# Designing an antibody against a Caenorhabditis japonica TPR protein

The target is a TPR_REGION domain-containing protein from Caenorhabditis japonica.

Target sequence: MTATITDDIVATVLESIEDRKYDDEKEKSIMIKDEANQFFKDQVYDVAIELYSVAIEIHPTAMLYGNRAQANLKRELYGSALDDADNAIAIDPSYVKGFYRRATANMALGRFKKALADYQ

Starting antibody Fv, numbered sequentially along each chain: VH: EVQLVESGGGLVQPGGSLRLSCAASGFIIKYYRLHWVRQAPGKGLEWVASILGRRNSTSYADSVKGRFTISADTSKNTAYLQMNSLRAEDTAVYYCARFAPDATVTSREKEYSDYWGQGTLVTVSS VL: DIQMTQSPSSLSASVGDRVTITCRASQSIGSYLAWYQQKPGKAPKLLIYSASNLASGVPSRFSGSRSGTDFTLTISSLQPEDFATYYCQQRHKPSYPRTFGQGTKVEIK

Predicted structure:
């Protein structure tokens, strides 16, 4: 999917969220995350990544970084996935999926020793 | 290249029915809000209906509620306007359109545009 | 429904004139207002969206502004190709009705 097509879809999603009521920016971020999750399920990863990015800008959470890491893994963007997994763990060290996704990124980058440390 | 092509217009008697089609190319209609806008001969523009396919969100002008139904078929990348109980005042050129999103809801600096079809004429006459 | 009152309904102008067209919304719509140009036999062409943003490919002589519920389209120096009918359209919320003003016909003097 081209960057122009991705941008157009993202704009339409954000516009549709303005039709819906929300009380604050945290709630808006959750609504954007829920839309990103639907695009992820549809395997439209470029749109999912961008929507997760918008949600992170509004209200960063370990879950948002973890979800973007997973979408980056699907796109084989292992460096970005590693950065996202690190950020998820930094926000919530008990977020188990963060370690799994960091290990997966490190395994893909040939960093097997680091990946094993996270699986343990 | 984004294109919208309307079809299905024609002459119909009052009380009759007609289905208009809007075939889209260059984008997946499911992800965008599509609109029908009509213009009676020599008159101004009147918004008729819209649909956002992926959320099944529809809306209608008061003048057509209960008589017109907008729908979308993702597999054919085509939107439809089913027009029932047609009246003389429904005589118009019917346009299909995809409007530019509101810039205040996007985080990107980008110039946007609309996309319109060339229209299809519906004449309701006894 | 939000009513858009557009004025004037028509005007005569010469090439080079500054032309101003106004729309007033019956209630607050923020900056969610578009301006269209339409020539006979053609689909409308977007000029301005979100009250003041030029659409892609639109000449810089066109501009839009807002003061409360009053919106203005300005053509700084009218060109021969600008003789057309102009419409405002409110875009208050995406799923709501998108009402148009009744139009302004700009004719050669």
């Amino acid at each position: 999917m081209t960057a122009t097509i991705t941008d157009d879809i993202v704009a339409t999603v954000l516009e549709s969220i303005e039709d819906r009521k929300y009380d604050d920016e945290k709630e808006k971020s959750i609504m954007i995350k829920d839309e990103a999750n639907q695009f992820f399920k549809d395997q439209v990863y470029d749109v999912a990544i961008e929507l997760y990015s918008v949600a992170i800008e509004i209200h960063p959470t370990a879950m948002l970084y973890g979800n973007r890491a997973q979408a980056n893994l699907k796109r084989e963007l292992y460096g970005s996935a590693l950065d996202d997994a690190d950020n998820a763990i930094a926000i919530d060290p008990s977020y188990v999926k963060g370690f799994y996704r960091r290990a997966t990124a490190n395994m893909a980058l040939g960093r097997f020793k680091k990946a094993l440390a996270d699986y343990q | 290249e984004v294109q919208l092509v309307e079809s299905g217009g024609g002459l119909v008697q009052p009380g009759g029915s007609l289905r208009l089609s809007c075939a889209a190319s260059g984008f997946i209609i499911k992800y965008y809000r599509l609109h029908w806008v009509r213009q009676a001969p020599g008159k101004g523009l009147e918004w008729v209906a819209s649909i956002l396919g992926r959320r099944n969100s529809t809306s209608y002008a008061d003048s057509v509620k209960g008589r017109f139904t907008i729908s979308a078929d993702t597999s054919k990348n085509t939107a439809y306007l089913q027009m029932n109980s047609l009246r003389a005042e429904d005589t118009a050129v019917y346009y299909c359109a995809r409007f530019a999103p509101d810039a205040t809801v996007t985080s990107r600096e980008k110039e946007y545009s609309d996309y319109w079809g060339q229209g299809t004429l519906v004449t309701v006459s006894s | 429904d939000i009513q858009m009152t557009q004025s004037p309904s028509s005007l005569s102008a010469s090439v080079g004139d500054r032309v101003t067209i106004t729309c007033r919304a019956s209630q607050s719509i923020g900056s969610y207002l578009a301006w269209y140009q339409q020539k006979p036999g053609k689909a409308p062409k977007l000029l301005i969206y979100s009250a003041s943003n030029l659409a892609s490919g639109v000449p810089s002589r066109f501009s839009g502004s807002r003061s409360g519920t009053d919106f203005t389209l300005t053509i700084s120096s009218l060109q021969p190709e600008d003789f057309a009918t102009y419409y405002c359209q409110q875009r208050h919320k995406p799923s709501y009705p998108r009402t148009f003003g009744q139009g302004t016909k700009v004719e050669i003097k």

All structures and effects on binding here are computed predictions, not measurements.

## Candidate 1

Q: Briefly, what do heavy-chain tyrosine 32 to tryptophan and light-chain serine 95 to phenylalanine do to binding?

A: They greatly impair predicted binding. In the starting design, Tyr32 in CDR-H1 rests against target Asp8 and Ile9, and Ser95 in CDR-L3 hydrogen-bonds to target Asp19. The variant cannot be placed reliably on the target. Crowding by either larger ring may be responsible.

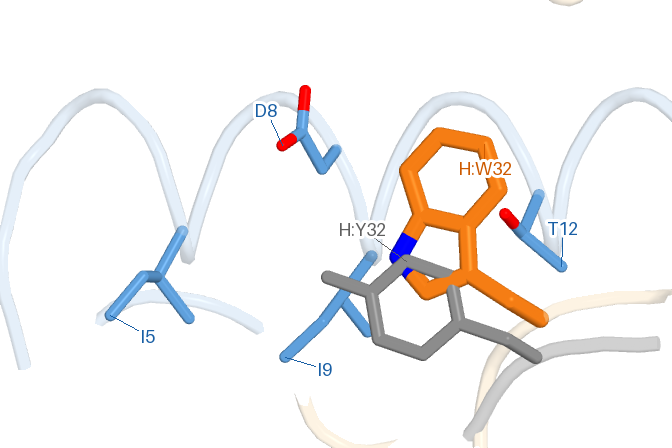
Heavy-chain tyrosine 32 to tryptophan, with the old side chain gray, the new one orange, and target Ile5, Asp8, Ile9 and Thr12 blue. These views use one predicted model apiece and draw its polar contacts as dashes; a bond that most other predictions lack is treated as absent in the text.

## Candidate 2

Q: Does heavy-chain threonine 106 to serine reduce affinity for the target?

A: No, predicted affinity seems steady. Thr106 in CDR-H3 sits against target Ala11, which serine, lacking the methyl group, only grazes. That contact apparently matters little. The starting design remains the current lead.

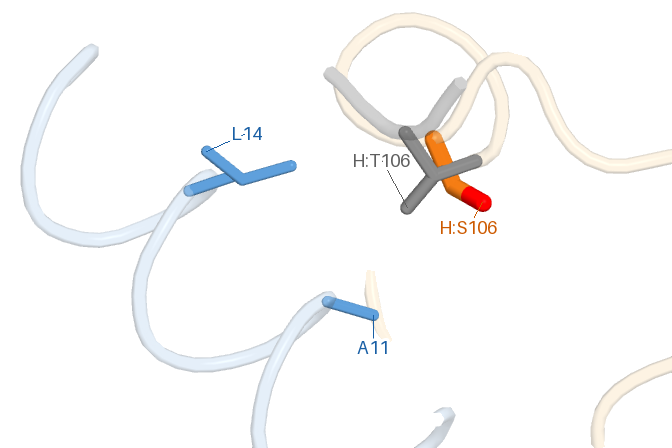
Heavy-chain threonine 106 to serine, beside target Ala11 and Leu14.

## Candidate 3

Q: Do heavy-chain arginine 33 to glutamine and light-chain proline 94 to glycine make this binder stickier?

A: Yes, it is predicted to be stickier, and it becomes the current lead. Position 33 in CDR-H1 only brushes target Thr12 and Asp19 with either side chain. In CDR-L3, Pro94 lies against target Glu15 and Asp19, whereas Gly94 makes a backbone hydrogen bond to Asp19.

That aspartate loses its hydrogen bond with light-chain Ser95, but gains one with light-chain Tyr96 and a salt bridge with light-chain Arg98. Glycine's flexibility may let the loop settle around it, though neither swap is tested alone.

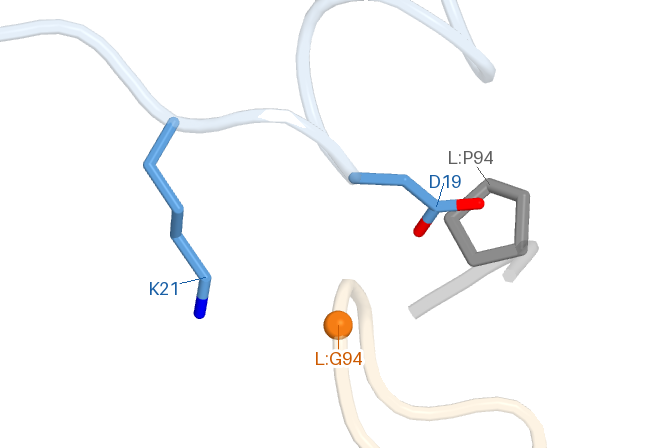
Light-chain proline 94 to glycine near target Asp19 and Lys21, with the old binder laid onto the new pose.

## Candidate 4

Q: Should light-chain glycine 94 to serine be considered a downgrade from the current lead?

A: Yes, a predicted downgrade. Ser94 loses the backbone hydrogen bond to target Asp19, and light-chain Tyr96 and Arg98 lose their bonds to it too. Since neither serine nor proline supports this arrangement, it may need a backbone shape that favors glycine.

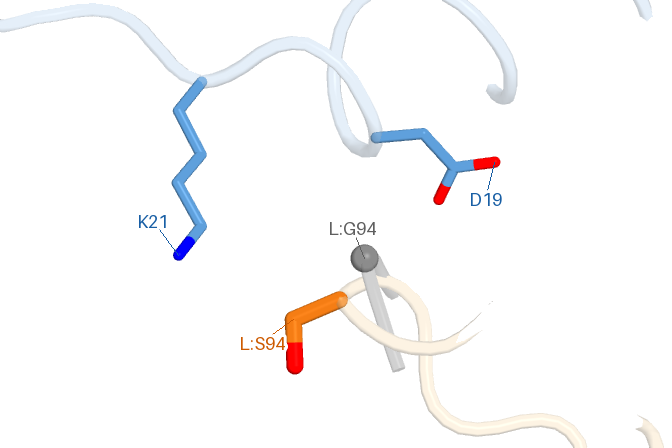
Light-chain glycine 94 to serine, near target Asp19 and Lys21.

## Candidate 5

Q: Briefly, how do heavy-chain lysine 30 to leucine and tyrosine 32 to phenylalanine affect binding?

A: Essentially no effect is predicted, and neither CDR-H1 swap is kept. Leu30 gives up lysine's salt bridge with target Asp42, while Phe32 preserves the packing against target Asp8 and Ile9. Both the bridge and the tyrosine hydroxyl appear dispensable.

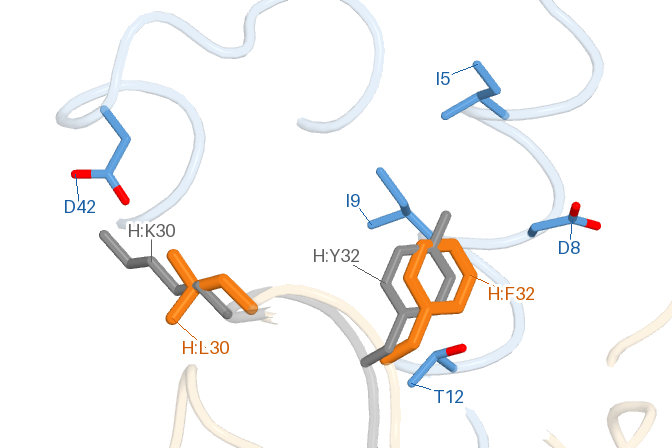
Heavy-chain tyrosine 32 to phenylalanine and lysine 30 to leucine, with target Asp8, Ile9 and Asp42.

## Candidate 6

Q: Does heavy-chain serine 107 to arginine reduce affinity?

A: No, predicted affinity increases, and the swap joins the current lead. Ser107 in CDR-H3 has no lasting contact with the target. Arginine forms salt bridges with target Glu50 and Glu57 and lies against Val54 between them. Its length and positive charge seem well suited to this acidic helix face.

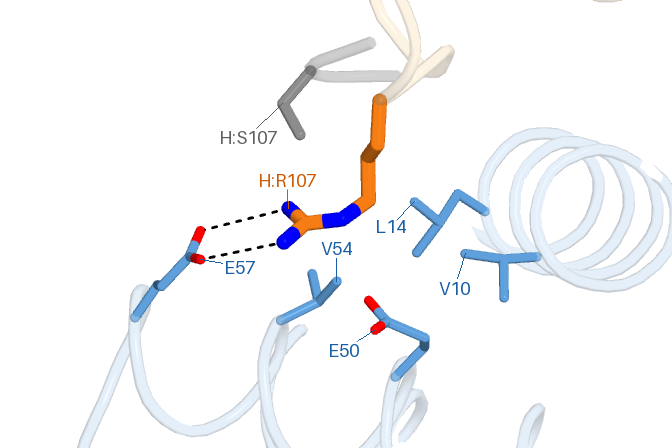
Heavy-chain serine 107 to arginine, with target Glu50, Val54 and Glu57.

## Candidate 7

Q: Do heavy-chain arginine 55 to asparagine and arginine 98 to tyrosine make the binder stickier?

A: No, it is predicted to be far less sticky. In the current lead, Arg55 in CDR-H2 bridges to target Glu35 while lying against the like-charged target Arg20, and Arg98 in CDR-H3 just reaches target Asp8. The variant has no dependable binding position. Removing positive charges facing an acidic surface is a plausible cause.

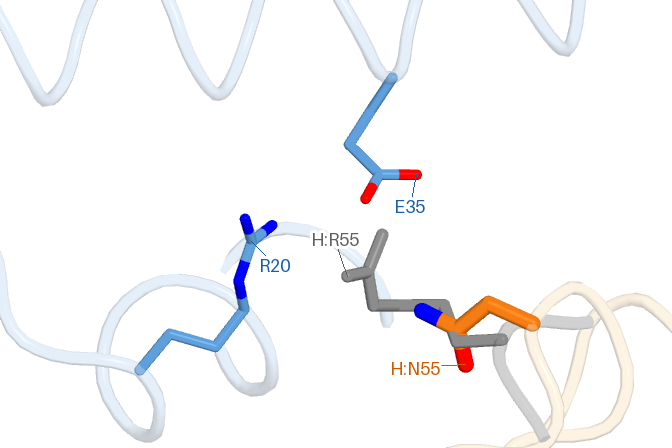
Heavy-chain arginine 55 to asparagine, with target Arg20 and Glu35.

## Candidate 8

Q: Is the variant with heavy-chain glutamine 33 to valine and lysine 110 to arginine a downgrade?

A: No, it is a predicted upgrade, and both swaps enter the current lead. Lys110 in CDR-H3 forms a salt bridge with target Asp8, whereas arginine's broader charged group spans both Asp7 and Asp8. Val33 keeps only the faint contact with target Thr12.

Heavy-chain Tyr112 gains a hydrogen bond to target Asp7 as heavy-chain Arg108 loses its bridge there, and light-chain Tyr96 loses its bond to target Asp19. Arg110 offers the more visible explanation, but valine may contribute.

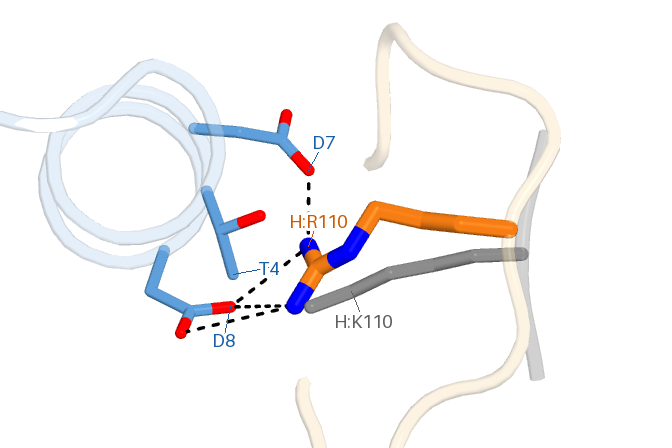
Heavy-chain lysine 110 to arginine, with target Thr4, Asp7 and Asp8.

## Candidate 9

Q: Briefly, what do heavy-chain arginine 54 to tyrosine and proline 101 to tryptophan do to binding?

A: They severely impair modelled binding. In CDR-H2, Tyr54 stays against target Phe39 and adds Val13, but trades the salt bridge with Glu35 for a hydrogen bond. In CDR-H3, Pro101 rests on target Ala11, while tryptophan also reaches Asp8 and Glu15 and hydrogen-bonds to Thr12.

Neighbors shift too: heavy-chain Tyr32 leaves target Ile9, and heavy-chain Arg98 loses its bridge to target Asp8. The new contacts apparently cannot repay these losses.

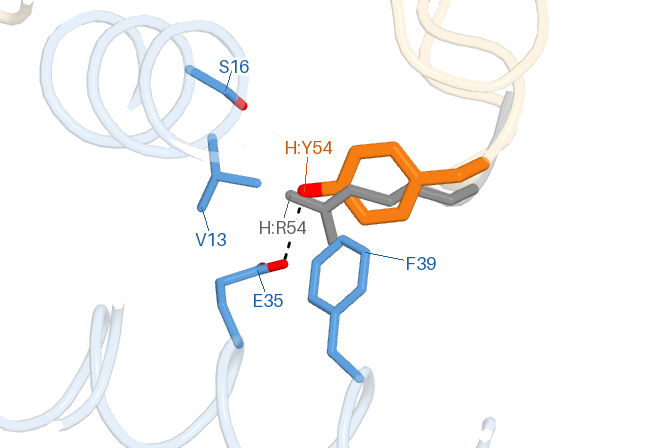
Heavy-chain arginine 54 to tyrosine, with target Val13, Glu35 and Phe39.

## Candidate 10

Q: Do heavy-chain arginine 55 to glycine and light-chain tyrosine 96 to arginine reduce affinity?

A: Yes, predicted affinity falls sharply. Gly55 loses the contacts with target Glu35 and Arg20. In CDR-L3, Tyr96 skims target Asp19, while Arg96 merely skims Glu15. The antibody also sits differently on the target, perhaps because Arg55 helps to orient it.

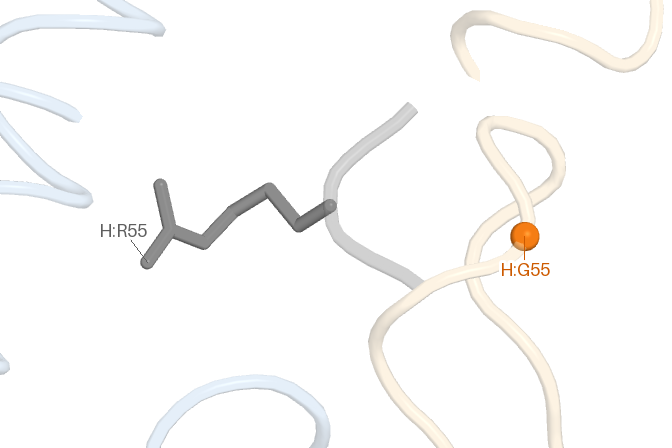
Heavy-chain arginine 55 to glycine, with the old binder laid onto the new pose and no target residue near enough to draw.

## Candidate 11

Q: Do heavy-chain arginine 54 to methionine and arginine 55 to tryptophan make the binder stickier?

A: No, it is expected to be much less sticky. Both salt bridges to target Glu35 vanish. Met54 instead meets target Thr12, and Trp55 meets target Val13 and Ser16. Removing the like charge beside target Arg20 does not rescue the pair, which suggests that pairing with Glu35 matters more.

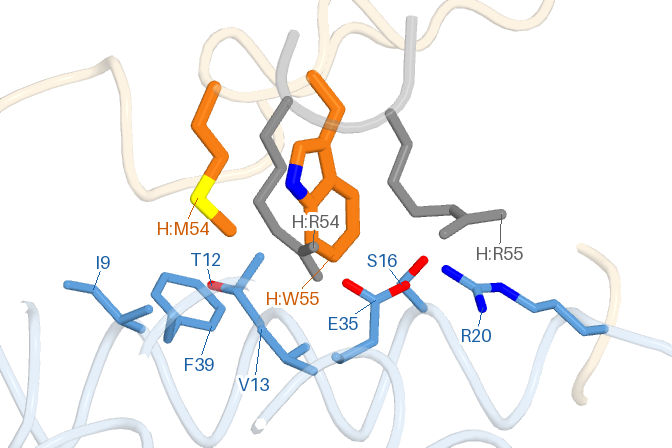
Heavy-chain arginine 54 to methionine and arginine 55 to tryptophan, with target Thr12, Val13, Ser16, Arg20 and Glu35.

## Candidate 12

Q: Should heavy-chain tyrosine 31 to leucine with valine 105 to lysine count as a downgrade?

A: Yes, a large predicted downgrade. Tyr31 in CDR-H1 nestles against target Ile9 and Phe39, and Val105 in CDR-H3 against target Ala11, Leu14 and Glu15. After the swaps, no trustworthy complex emerges. Losing the ring, or placing a charge on a largely nonpolar patch, could each be to blame.

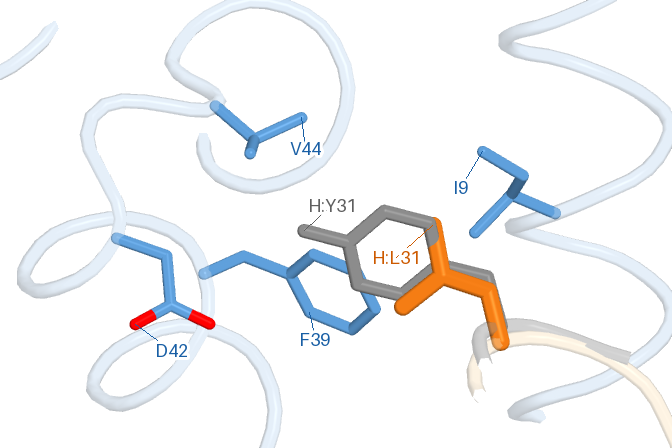
Heavy-chain tyrosine 31 to leucine near target Ile9 and Phe39, with the variant laid onto the earlier design's pose.

## Candidate 13

Q: Briefly, how does heavy-chain aspartate 102 to arginine affect binding?

A: It greatly impairs predicted binding. Arg102 in CDR-H3 keeps the backbone hydrogen bond to target Glu15, adds contacts there, and bridges to target Glu18 and Asp19. However, light-chain Lys93 loses its bridge to Glu18. Heavy-chain Arg110 and Tyr112 also lose their bonds to target Asp7, although heavy-chain Arg108 regains its own.

The new charge may compete with existing partners, but the contacts do not explain so large a drop.

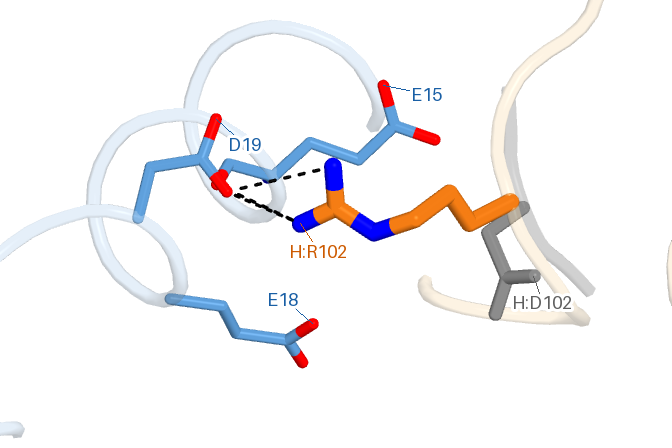
Heavy-chain aspartate 102 to arginine, with target Glu15, Glu18 and Asp19.

## Candidate 14

Q: Does light-chain arginine 98 to tyrosine reduce affinity?

A: Yes, computed affinity drops steeply. This CDR-L3 arginine forms a salt bridge with target Asp19, which neutral tyrosine cannot replace, and the variant's placement becomes uncertain. Because the swap comes alone, it points to that bridge as a likely anchor.

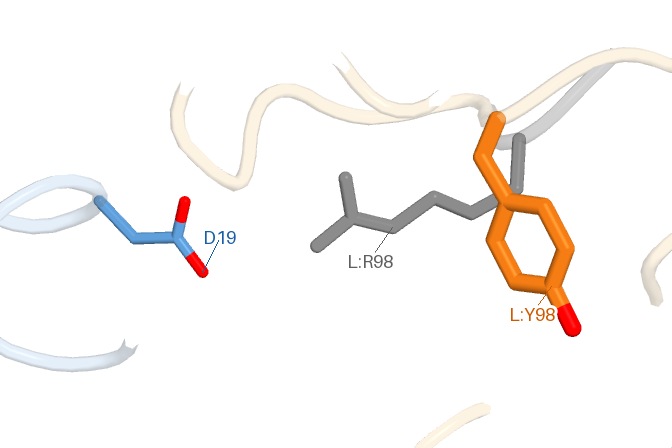
Light-chain arginine 98 to tyrosine near target Asp19, with the variant laid onto the earlier design's pose.

## Candidate 15

Q: Does heavy-chain lysine 30 to isoleucine make the binder stickier?

A: No, it is predicted to be about equally sticky, so the current lead stays. Lys30 now only grazes target Asp42, and isoleucine makes no persistent contact. As with leucine earlier, the position seems peripheral.

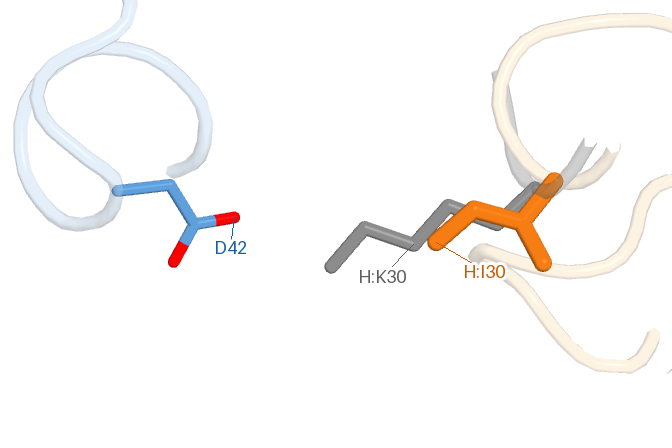
Heavy-chain lysine 30 to isoleucine, with target Asp42.

## Candidate 16

Q: Are heavy-chain leucine 52 to glycine and tyrosine 112 to arginine together a downgrade?

A: Yes, a predicted downgrade. Gly52 in CDR-H2 loses leucine's slight contact with target Thr12 and Ser16. Arg112 in CDR-H3 replaces a hydrogen bond to target Asp7 with salt bridges to Asp7 and Asp8, and heavy-chain Tyr31 and Arg54 gain contacts. These gains leave the result unexplained, though glycine may loosen its loop.

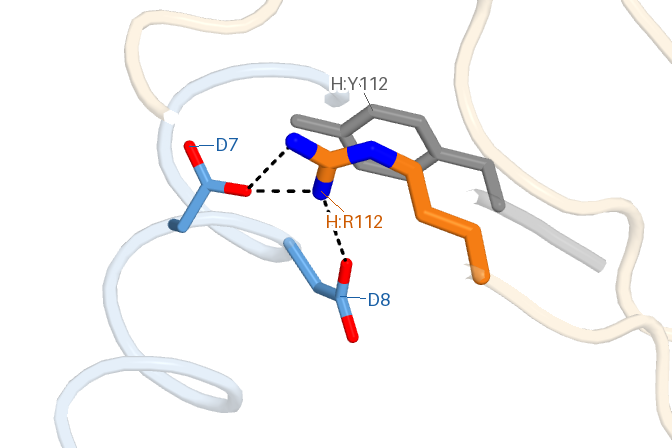
Heavy-chain tyrosine 112 to arginine, with target Asp7 and Asp8.

## The final design

Candidate 8 is the best design, with far better predicted binding than the start. It carries heavy-chain Val33, Arg107 and Arg110, and light-chain Gly94.

Final sequence: VH: EVQLVESGGGLVQPGGSLRLSCAASGFIIKYYVLHWVRQAPGKGLEWVASILGRRNSTSYADSVKGRFTISADTSKNTAYLQMNSLRAEDTAVYYCARFAPDATVTRREREYSDYWGQGTLVTVSS VL: DIQMTQSPSSLSASVGDRVTITCRASQSIGSYLAWYQQKPGKAPKLLIYSASNLASGVPSRFSGSRSGTDFTLTISSLQPEDFATYYCQQRHKGSYPRTFGQGTKVEIK

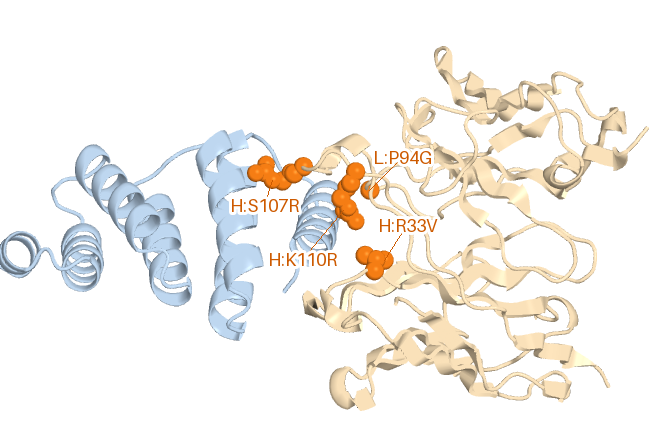
The whole final complex, with the target pale blue, the binder pale orange, and side chains that differ from the start as orange spheres.

## What this target wants

The predictions favor well-placed positive charges facing the target's acidic residues. Single swaps support heavy-chain Arg107 against target Glu50 and Glu57, and light-chain Arg98 against target Asp19. Paired swaps suggest keeping heavy-chain Arg54 and Arg55 at target Glu35, and heavy-chain Arg110 at target Asp7 and Asp8.

They also favor glycine at light-chain 94 and, less certainly, tyrosine at heavy-chain 31, tyrosine or phenylalanine at 32, and compact nonpolar residues at 101 and 105. Heavy-chain 30 and 106 tolerate the swaps tried.

The predictions argue against removing the anchoring arginines, putting bulky rings into existing contacts, or placing arginine at heavy-chain 102. Extra contacts, even salt bridges, can accompany weaker predicted binding, so a new charge looks most promising where it reaches acidic residues without displacing established partners.